# Pairing a minibinder with an exposed strand of a type II dehydroquinase

An exposed β-strand edge offers backbone hydrogen bonds to any suitably aligned partner, but these say little about which partner belongs there. A binder must also complement the surrounding side chains. At this site on the type II 3-dehydroquinate dehydratase from Lachnospiraceae, that means fitting a neighbouring helix whose aliphatic and aromatic surface is bordered by charges.

Target sequence: MSKFLMLHGYGHDMMGKNPNGKHGSTTMEMLDDMLLKKAKELNVEVESFQNNDTKVVSDRIFSASAEFDGILFNPASWMDNGQDLCEALDKCTIPVLEIHLGNFNKKDTVTNVIAPHVTGILSGFGEQVYPLGLEVLNTYLKNR

Starting minibinder, 68 residues: SPELFVLISDPAIQGMSPEERRALAEALAAAAFSMSPNNDIQRVSVYFVEREGDEPKLTRVRVDRVRQ

A model of the two together, with the target as the first chain:
């Protein structure tokens, strides 16, 4: 049975708590619930993690290859300034699927400081990118 | 049109034939097309990043949703 880590990004512990916020009323807890439902449908396990300190997140990434078969990662603003995570991502031996709620392909995607250090990127479709990412990552593992 | 983009940079995909890339892209697209109760995805584009020395090369495989 495959096991996945959902790695939430900077500030996602406060997602949905500002009604005028970038992602409306969607909370990290709601996204975790969507992922758990999808994981059950796929007969896989998912565990979530969030912390705003890149040192803590790097330690989690360093340990992940021994515990998980793949990582879903929404880096949030670390897309712009998350260089401190790159060493841990480079040493990761399991696939890391970077996900984003918005369609960033309408911008130069090569400016994402995380992108060179992950296995793949999936973007768009709002909150649905989370269960979609789990399905895509699980399918990738089975078909590569 | 709503389009899902998947970028893949993985040692595991290096040296895949065009047929192997097509098959993987079709599997990922099928997963994406089946997923959302309100899903309007009409196309999945999978970009395969390959290394030729120090320069990346991108190969795009496009999968359009087939109406049944």

The binder's first strand pairs with the target strand around Ile121, while its first helix lies against the target surface from Pro131 to Asn143. All structures and effects on binding described here are computational predictions, not laboratory measurements. Each variant is built on the best design so far, called the baseline, and compared with it.

## Leu7Tyr/Ala32Trp

Binder Leu7 packs against target Ile121 and shares a backbone hydrogen bond with it, while binder Ala32 grazes target Leu132. With aromatic rings at both positions, the variant scores below the baseline. It has no reliably predicted binding mode. Crowding is plausible, but either ring could be responsible.

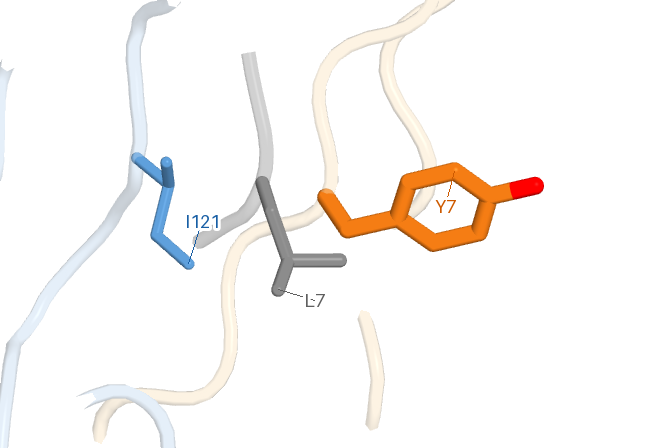
Leu7Tyr beside target Ile121, with the old side chain in gray, the new one in orange and the target's residues in blue. Throughout, dashed lines are the polar contacts of just the one model drawn; the description keeps to bonds found in a majority of the models.

## Glu3Leu/Asp10Met

Binder Glu3 only brushes target Phe125. Asp10 is more involved, packing on target Thr119 and Tyr140, hydrogen bonding to that tyrosine and forming a salt bridge with Arg144. The double change scores below the baseline, and its placement is uncertain. Methionine cannot reproduce the carboxylate's polar interactions, a likely cause, although Glu3Leu may contribute.

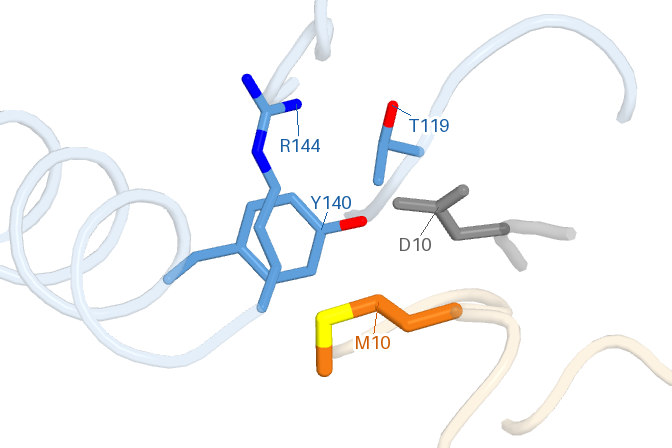
Asp10Met with target Thr119, Tyr140 and Arg144.

## Ile13Leu/Ala27Gly

Binder Ile13 rests on target Tyr140 from a loop, and helical Ala27 lightly touches target Thr139 and Asn143. This pair also scores below the baseline, yielding no dependable complex. Glycine may loosen the helix, or leucine's different branching may fit the loop poorly.

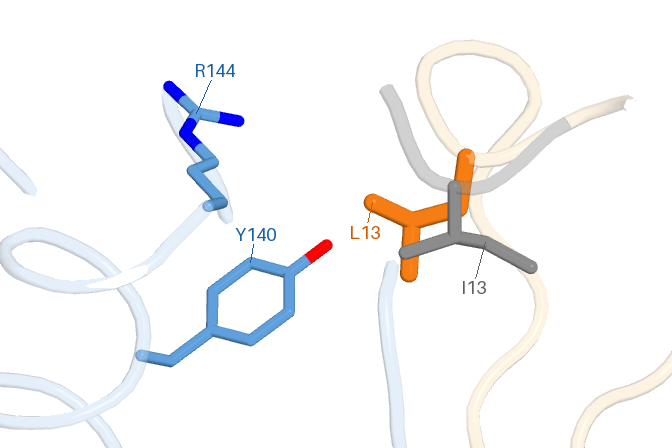
Ile13Leu near target Tyr140 and Arg144.

## Leu24Met/Ala32Glu

In the binder helix, Leu24 packs against target Tyr140 and Asn143, and Ala32 just reaches Leu132. The resulting score is below the baseline's, again without a trustworthy arrangement of the chains. A charge beside the target leucine could be costly, as could a more flexible side chain against the tyrosine.

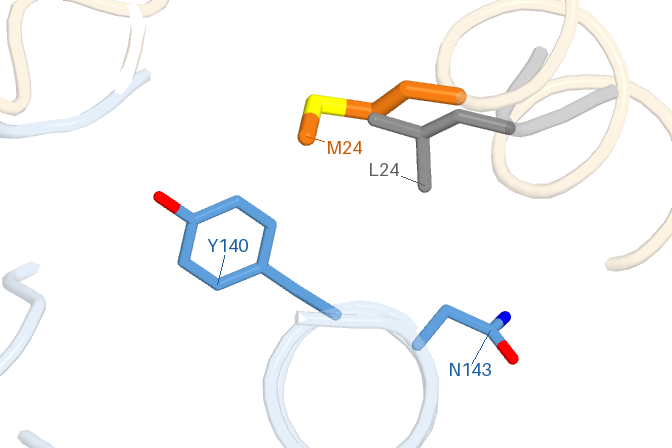
Leu24Met with target Tyr140 and Asn143.

## Ile13Tyr

Here binder Ile13, which contacts target Tyr140, changes alone. Tyrosine scores below the baseline, so the starting design remains in place. No credible pose emerges. Together with the leucine variant, this suggests that the loop position is sensitive to side-chain shape and has limited room for a ring.

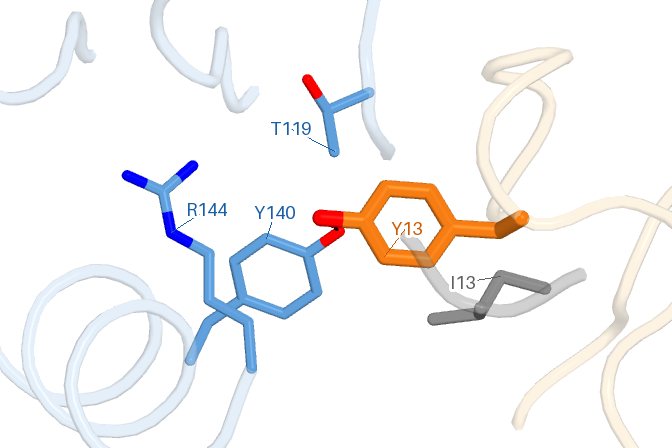
Ile13Tyr among target Thr119, Tyr140 and Arg144.

## Met16Tyr

Binder Met16 lies in the same loop and has no persistent contact with the target. Its replacement scores above the baseline and is carried forward. Tyr16 packs on target Arg144, while binder Ile13 leaves Tyr140. Aromatic rings associate well with arginine side chains, which probably explains the predicted gain.

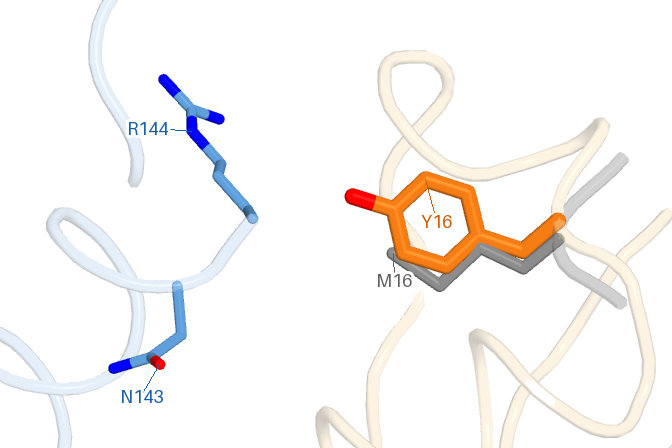
Met16Tyr beside target Asn143 and Arg144.

## Leu24Thr

This change isolates binder Leu24, the helix residue lying on target Tyr140 and Asn143. The variant scores far below the baseline and cannot be placed with confidence. Threonine is shorter, more polar and less favorable in a helix, so leucine's nonpolar reach and shape appear important, consistent with the earlier methionine variant.

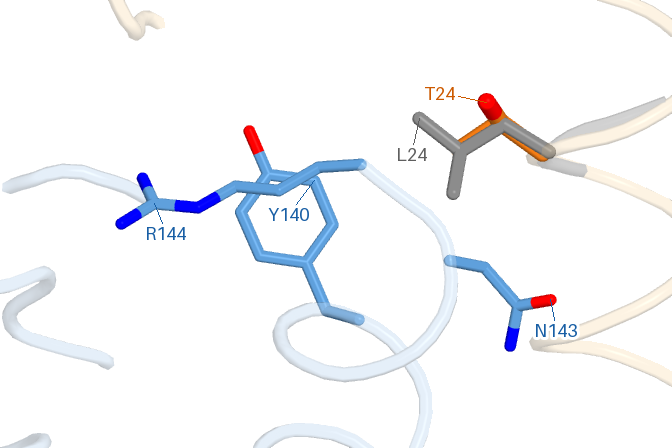
Leu24Thr with target Tyr140, Asn143 and Arg144.

## Leu4Val/Leu7Ile

Both changes fall in the binder's pairing strand, where Leu4 contacts target Leu122, Phe125 and Leu132, and Leu7 packs and hydrogen bonds with Ile121. Together they score above the baseline and are retained. Val4 keeps only Leu132, Ile7 keeps the backbone bond, and binder Ile13 now meets target Arg144. Since the strand loses packing, the benefit may instead come from β-branched residues favoring an extended backbone, though neither change is tested alone.

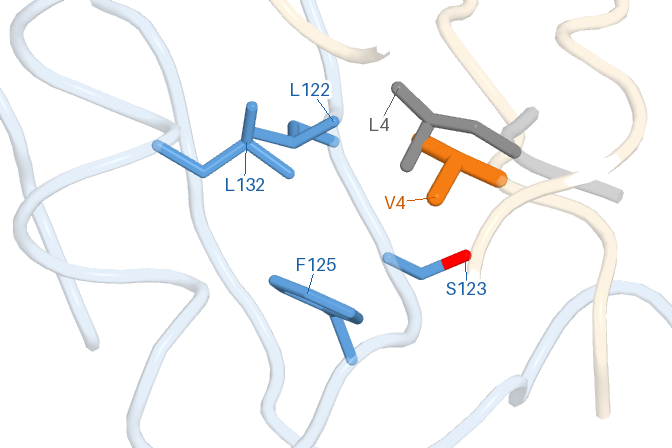
Leu4Val near target Leu122, Ser123, Phe125 and Leu132.

## Val6Leu

Binder Val6 makes only glancing contact with target Ile121 and Leu122. Leucine scores above the baseline and joins the design. It packs on target Leu122 and Val136, although binder Ile13 loses Arg144. The longer side chain probably fills nonpolar space between the target's strand and helix, which here seems to matter more than β-branching.

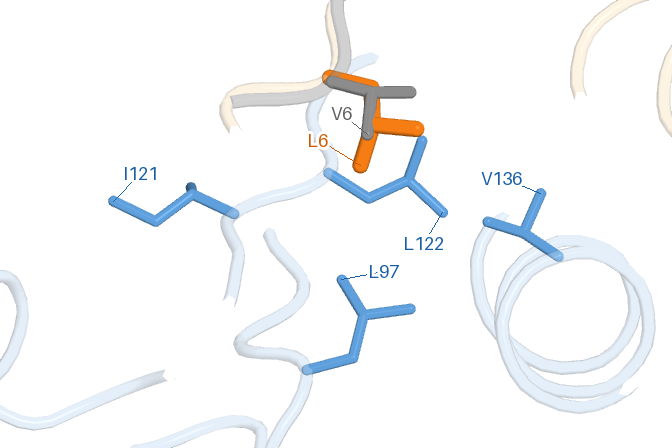
Val6Leu among target Leu97, Ile121, Leu122 and Val136.

## Ile41Val

From a loop beyond the binder helix, Ile41 packs on target Phe125. Shortening it leaves the score about level, and isoleucine stays. Val41 still reaches the ring. Binder Ala32 gains target Leu132 and Met35 gains Phe125, while binder Val4, Ala27 and Ala31 lose target Leu132, Asn143 and Thr139, respectively. These shifts may offset one another.

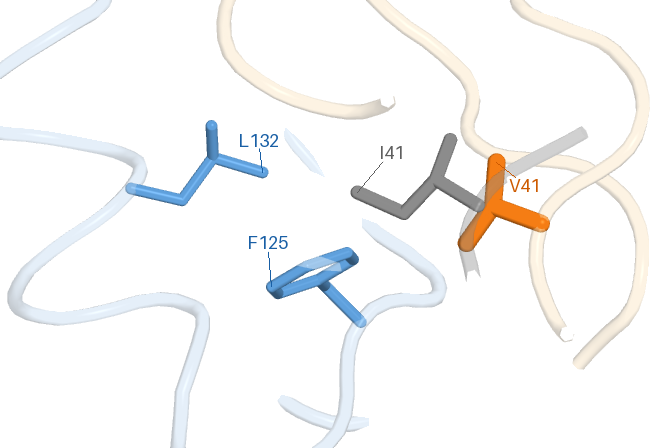
Ile41Val with target Phe125 and Leu132.

## Ile8Met

Binder Ile8 sits in the pairing strand against target Tyr140. Methionine scores much like the baseline and is not adopted. It touches target Gly120 as well as Tyr140, binder Ser9 and Asp10 gain hydrogen bonds to the backbone of target Val118 and Thr119, and binder Ile13 returns to Tyr140. Why these additions bring no advantage is unclear.

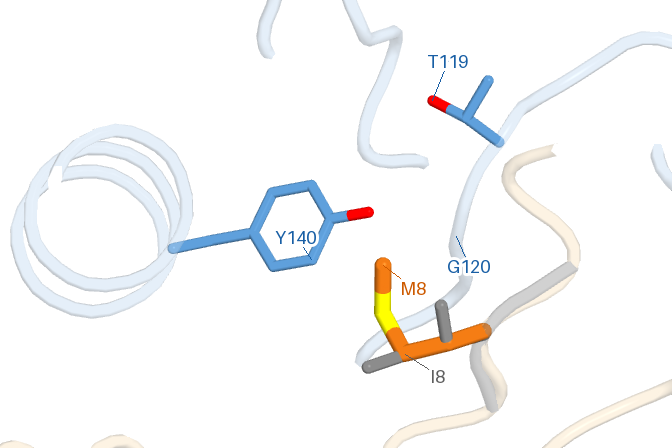
Ile8Met beside target Thr119, Gly120 and Tyr140.

## Ile41Leu

Binder Ile41, on target Phe125, now changes its branching but not its size. The score is essentially unchanged, as is the baseline. Leu41 preserves the ring contact, binder Ala32 and Met35 again pick up target Leu132 and Phe125, and binder Ala31 loses Thr139. This position apparently accepts several aliphatic shapes.

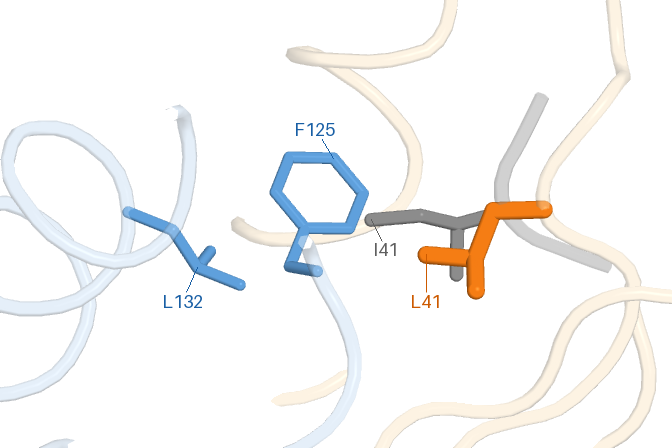
Ile41Leu with target Phe125 and Leu132.

## Ser9Gln/Ala27Ile

Binder Ser9 forms a backbone hydrogen bond with target Thr119, and Ala27 packs on target Asn143. Scoring above the baseline, this variant replaces it. Gln9 keeps the original bond, hydrogen bonds to the backbone of target Ala115 and Val118, and packs on Val118 and Thr119. Ile27 stays on Asn143.

Elsewhere, binder Ile7 gains packing on target Val110 and Ile121, Asp10 gains a backbone bond with Thr119, and Leu28 loses Val136. Glutamine's long reach to backbone polar groups is an attractive explanation, but its contribution cannot be separated from isoleucine's.

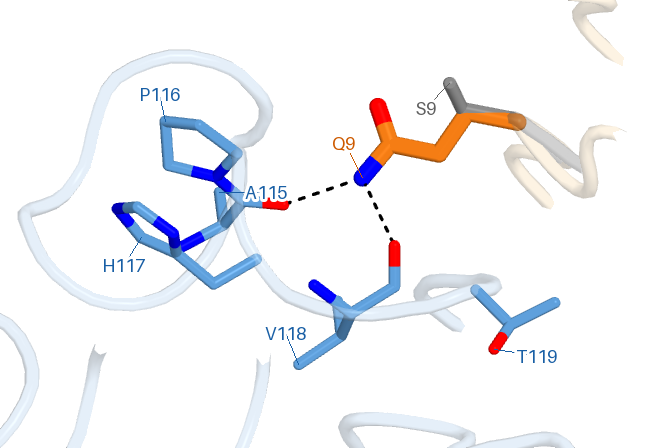
Ser9Gln beside the target segment from Ala115 to Thr119.

## Phe5Val/Ala31Ile

In this baseline, binder Phe5 packs on target Asn103 and Lys106 and shares a backbone bond with Ser123, while Ala31 contacts target Glu135 and Thr139. The combination scores above the baseline and is kept. Val5 retains only the backbone bond, whereas Ile31 extends its packing to target Leu132 and Val136.

Binder Val4 moves from target Leu132 to Phe125, Ala32 gains Leu132, and Ile13 regains Arg144. Binder Asp10 loses its backbone bond with Thr119, and Leu24 loses Asn143. Fuller packing between the helices, valine's preference for strands, or both could account for the result.

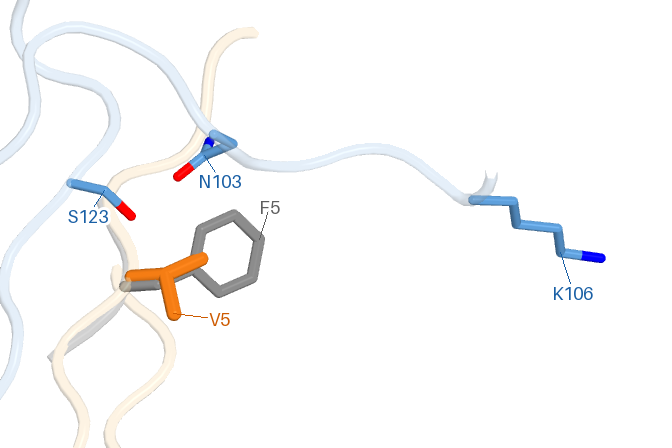
Phe5Val with target Asn103, Lys106 and Ser123.

## Ala23Glu/Ser34Arg

Neither Ala23 nor Ser34 of the binder helix touches the target consistently. With both charged, the variant scores on a par with the baseline and is set aside. Glu23 finds no stable partner. Arg34 forms a salt bridge with target Glu135 but also approaches the positive Lys38, so attraction and repulsion may cancel.

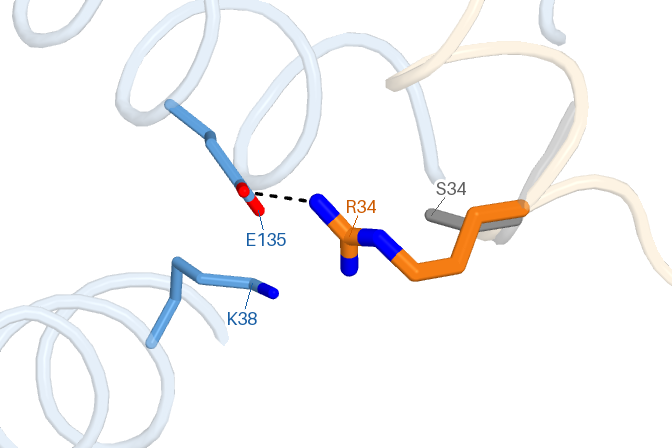
Ser34Arg with target Lys38 and Glu135.

## Pro2Gly/Asn39Glu

Binder Pro2 and Asn39 are loop residues without lasting target contacts. Changing them makes no appreciable difference to the score, and the baseline stands. Gly2 and Glu39 likewise stay clear of the target, which probably explains the indifference.

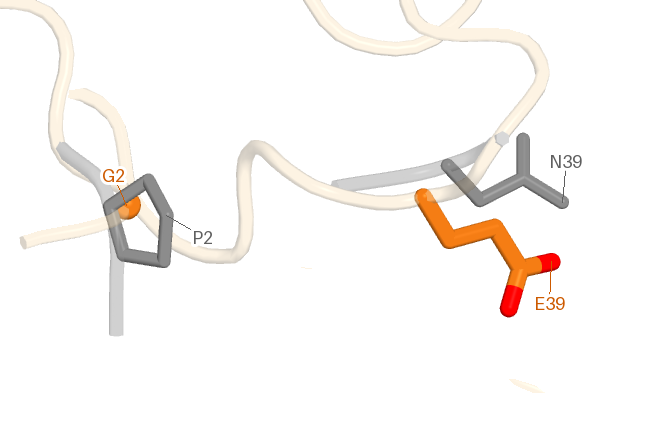
Pro2Gly/Asn39Glu, with no target residue close enough to be drawn.

## Ile13Thr/Ala32Pro

Binder Ile13 currently packs on target Arg144, and Ala32 on target Leu132. The variant roughly ties the baseline and is not retained. Thr13 contacts target Tyr140 instead, and Pro32 touches both Phe125 and Leu132. Binder Leu24 recovers Asn143, but Tyr16 loses Arg144. Threonine preserves β-branching and proline is compact and nonpolar, perhaps explaining why they are tolerated where earlier substitutions at these positions, on a different baseline, fared poorly.

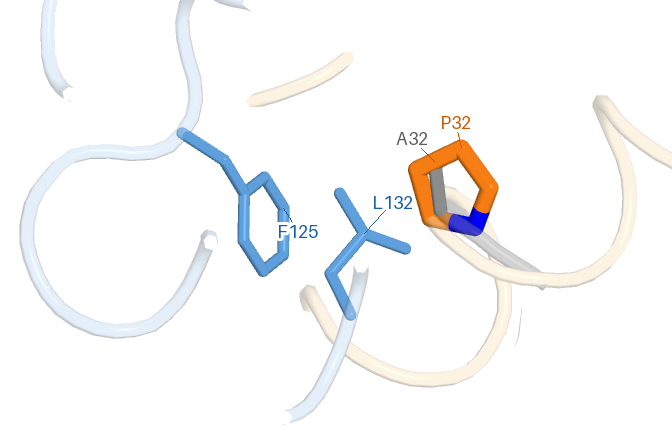
Ala32Pro beside target Phe125 and Leu132.

## The resulting design

The best design carries Leu4Val/Phe5Val/Val6Leu/Leu7Ile/Ser9Gln/Met16Tyr/Ala27Ile/Ala31Ile. It scores far above the starting design, and its interface is predicted with confidence.

Final sequence: SPEVVLIIQDPAIQGYSPEERRALAEILAAIAFSMSPNNDIQRVSVYFVEREGDEPKLTRVRVDRVRQ

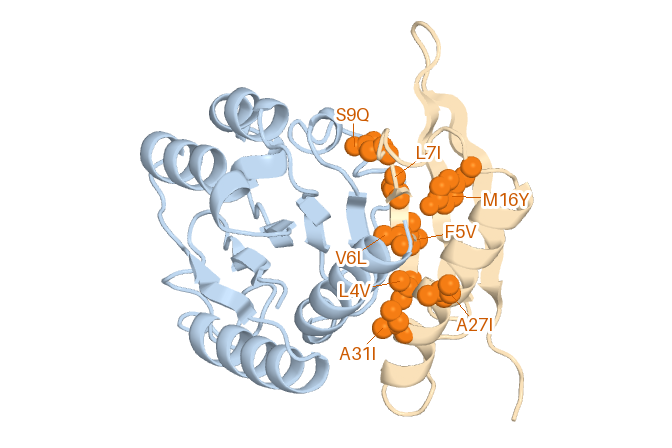
The final complex, with the target in pale blue, the binder in pale orange and side chains that differ from the start as orange spheres.

## What the target asks of a binder

The predictions favor a binder strand that pairs with the backbone of target Thr119, Ile121 and Ser123. β-branched residues suit binder positions 4, 5 and 7, while position 6 prefers leucine against target Leu122. Glutamine at position 9 can reach the backbone of target Ala115 and Val118, although its evidence, like that for positions 4, 5, 7, 27 and 31, comes from paired changes.

Around target Tyr140 and Arg144, the favored binder residues are aspartate at position 10 for its polar interactions, tyrosine at 16 and leucine at 24, with nonpolar support from positions 8 and 28. Binder Ile31 and Met35 cover the patch around target Leu132, and isoleucine, valine or leucine at position 41 serves equally against Phe125.

The clearest changes to avoid are threonine at binder position 24 and tyrosine at 13. Paired changes also caution against removing the carboxylate at 10, placing a large ring at 7 or 32, and introducing glycine at 27 or a negative charge at 32. Added peripheral charges bring no predicted benefit, even where a salt bridge forms with target Glu135 beside Lys38.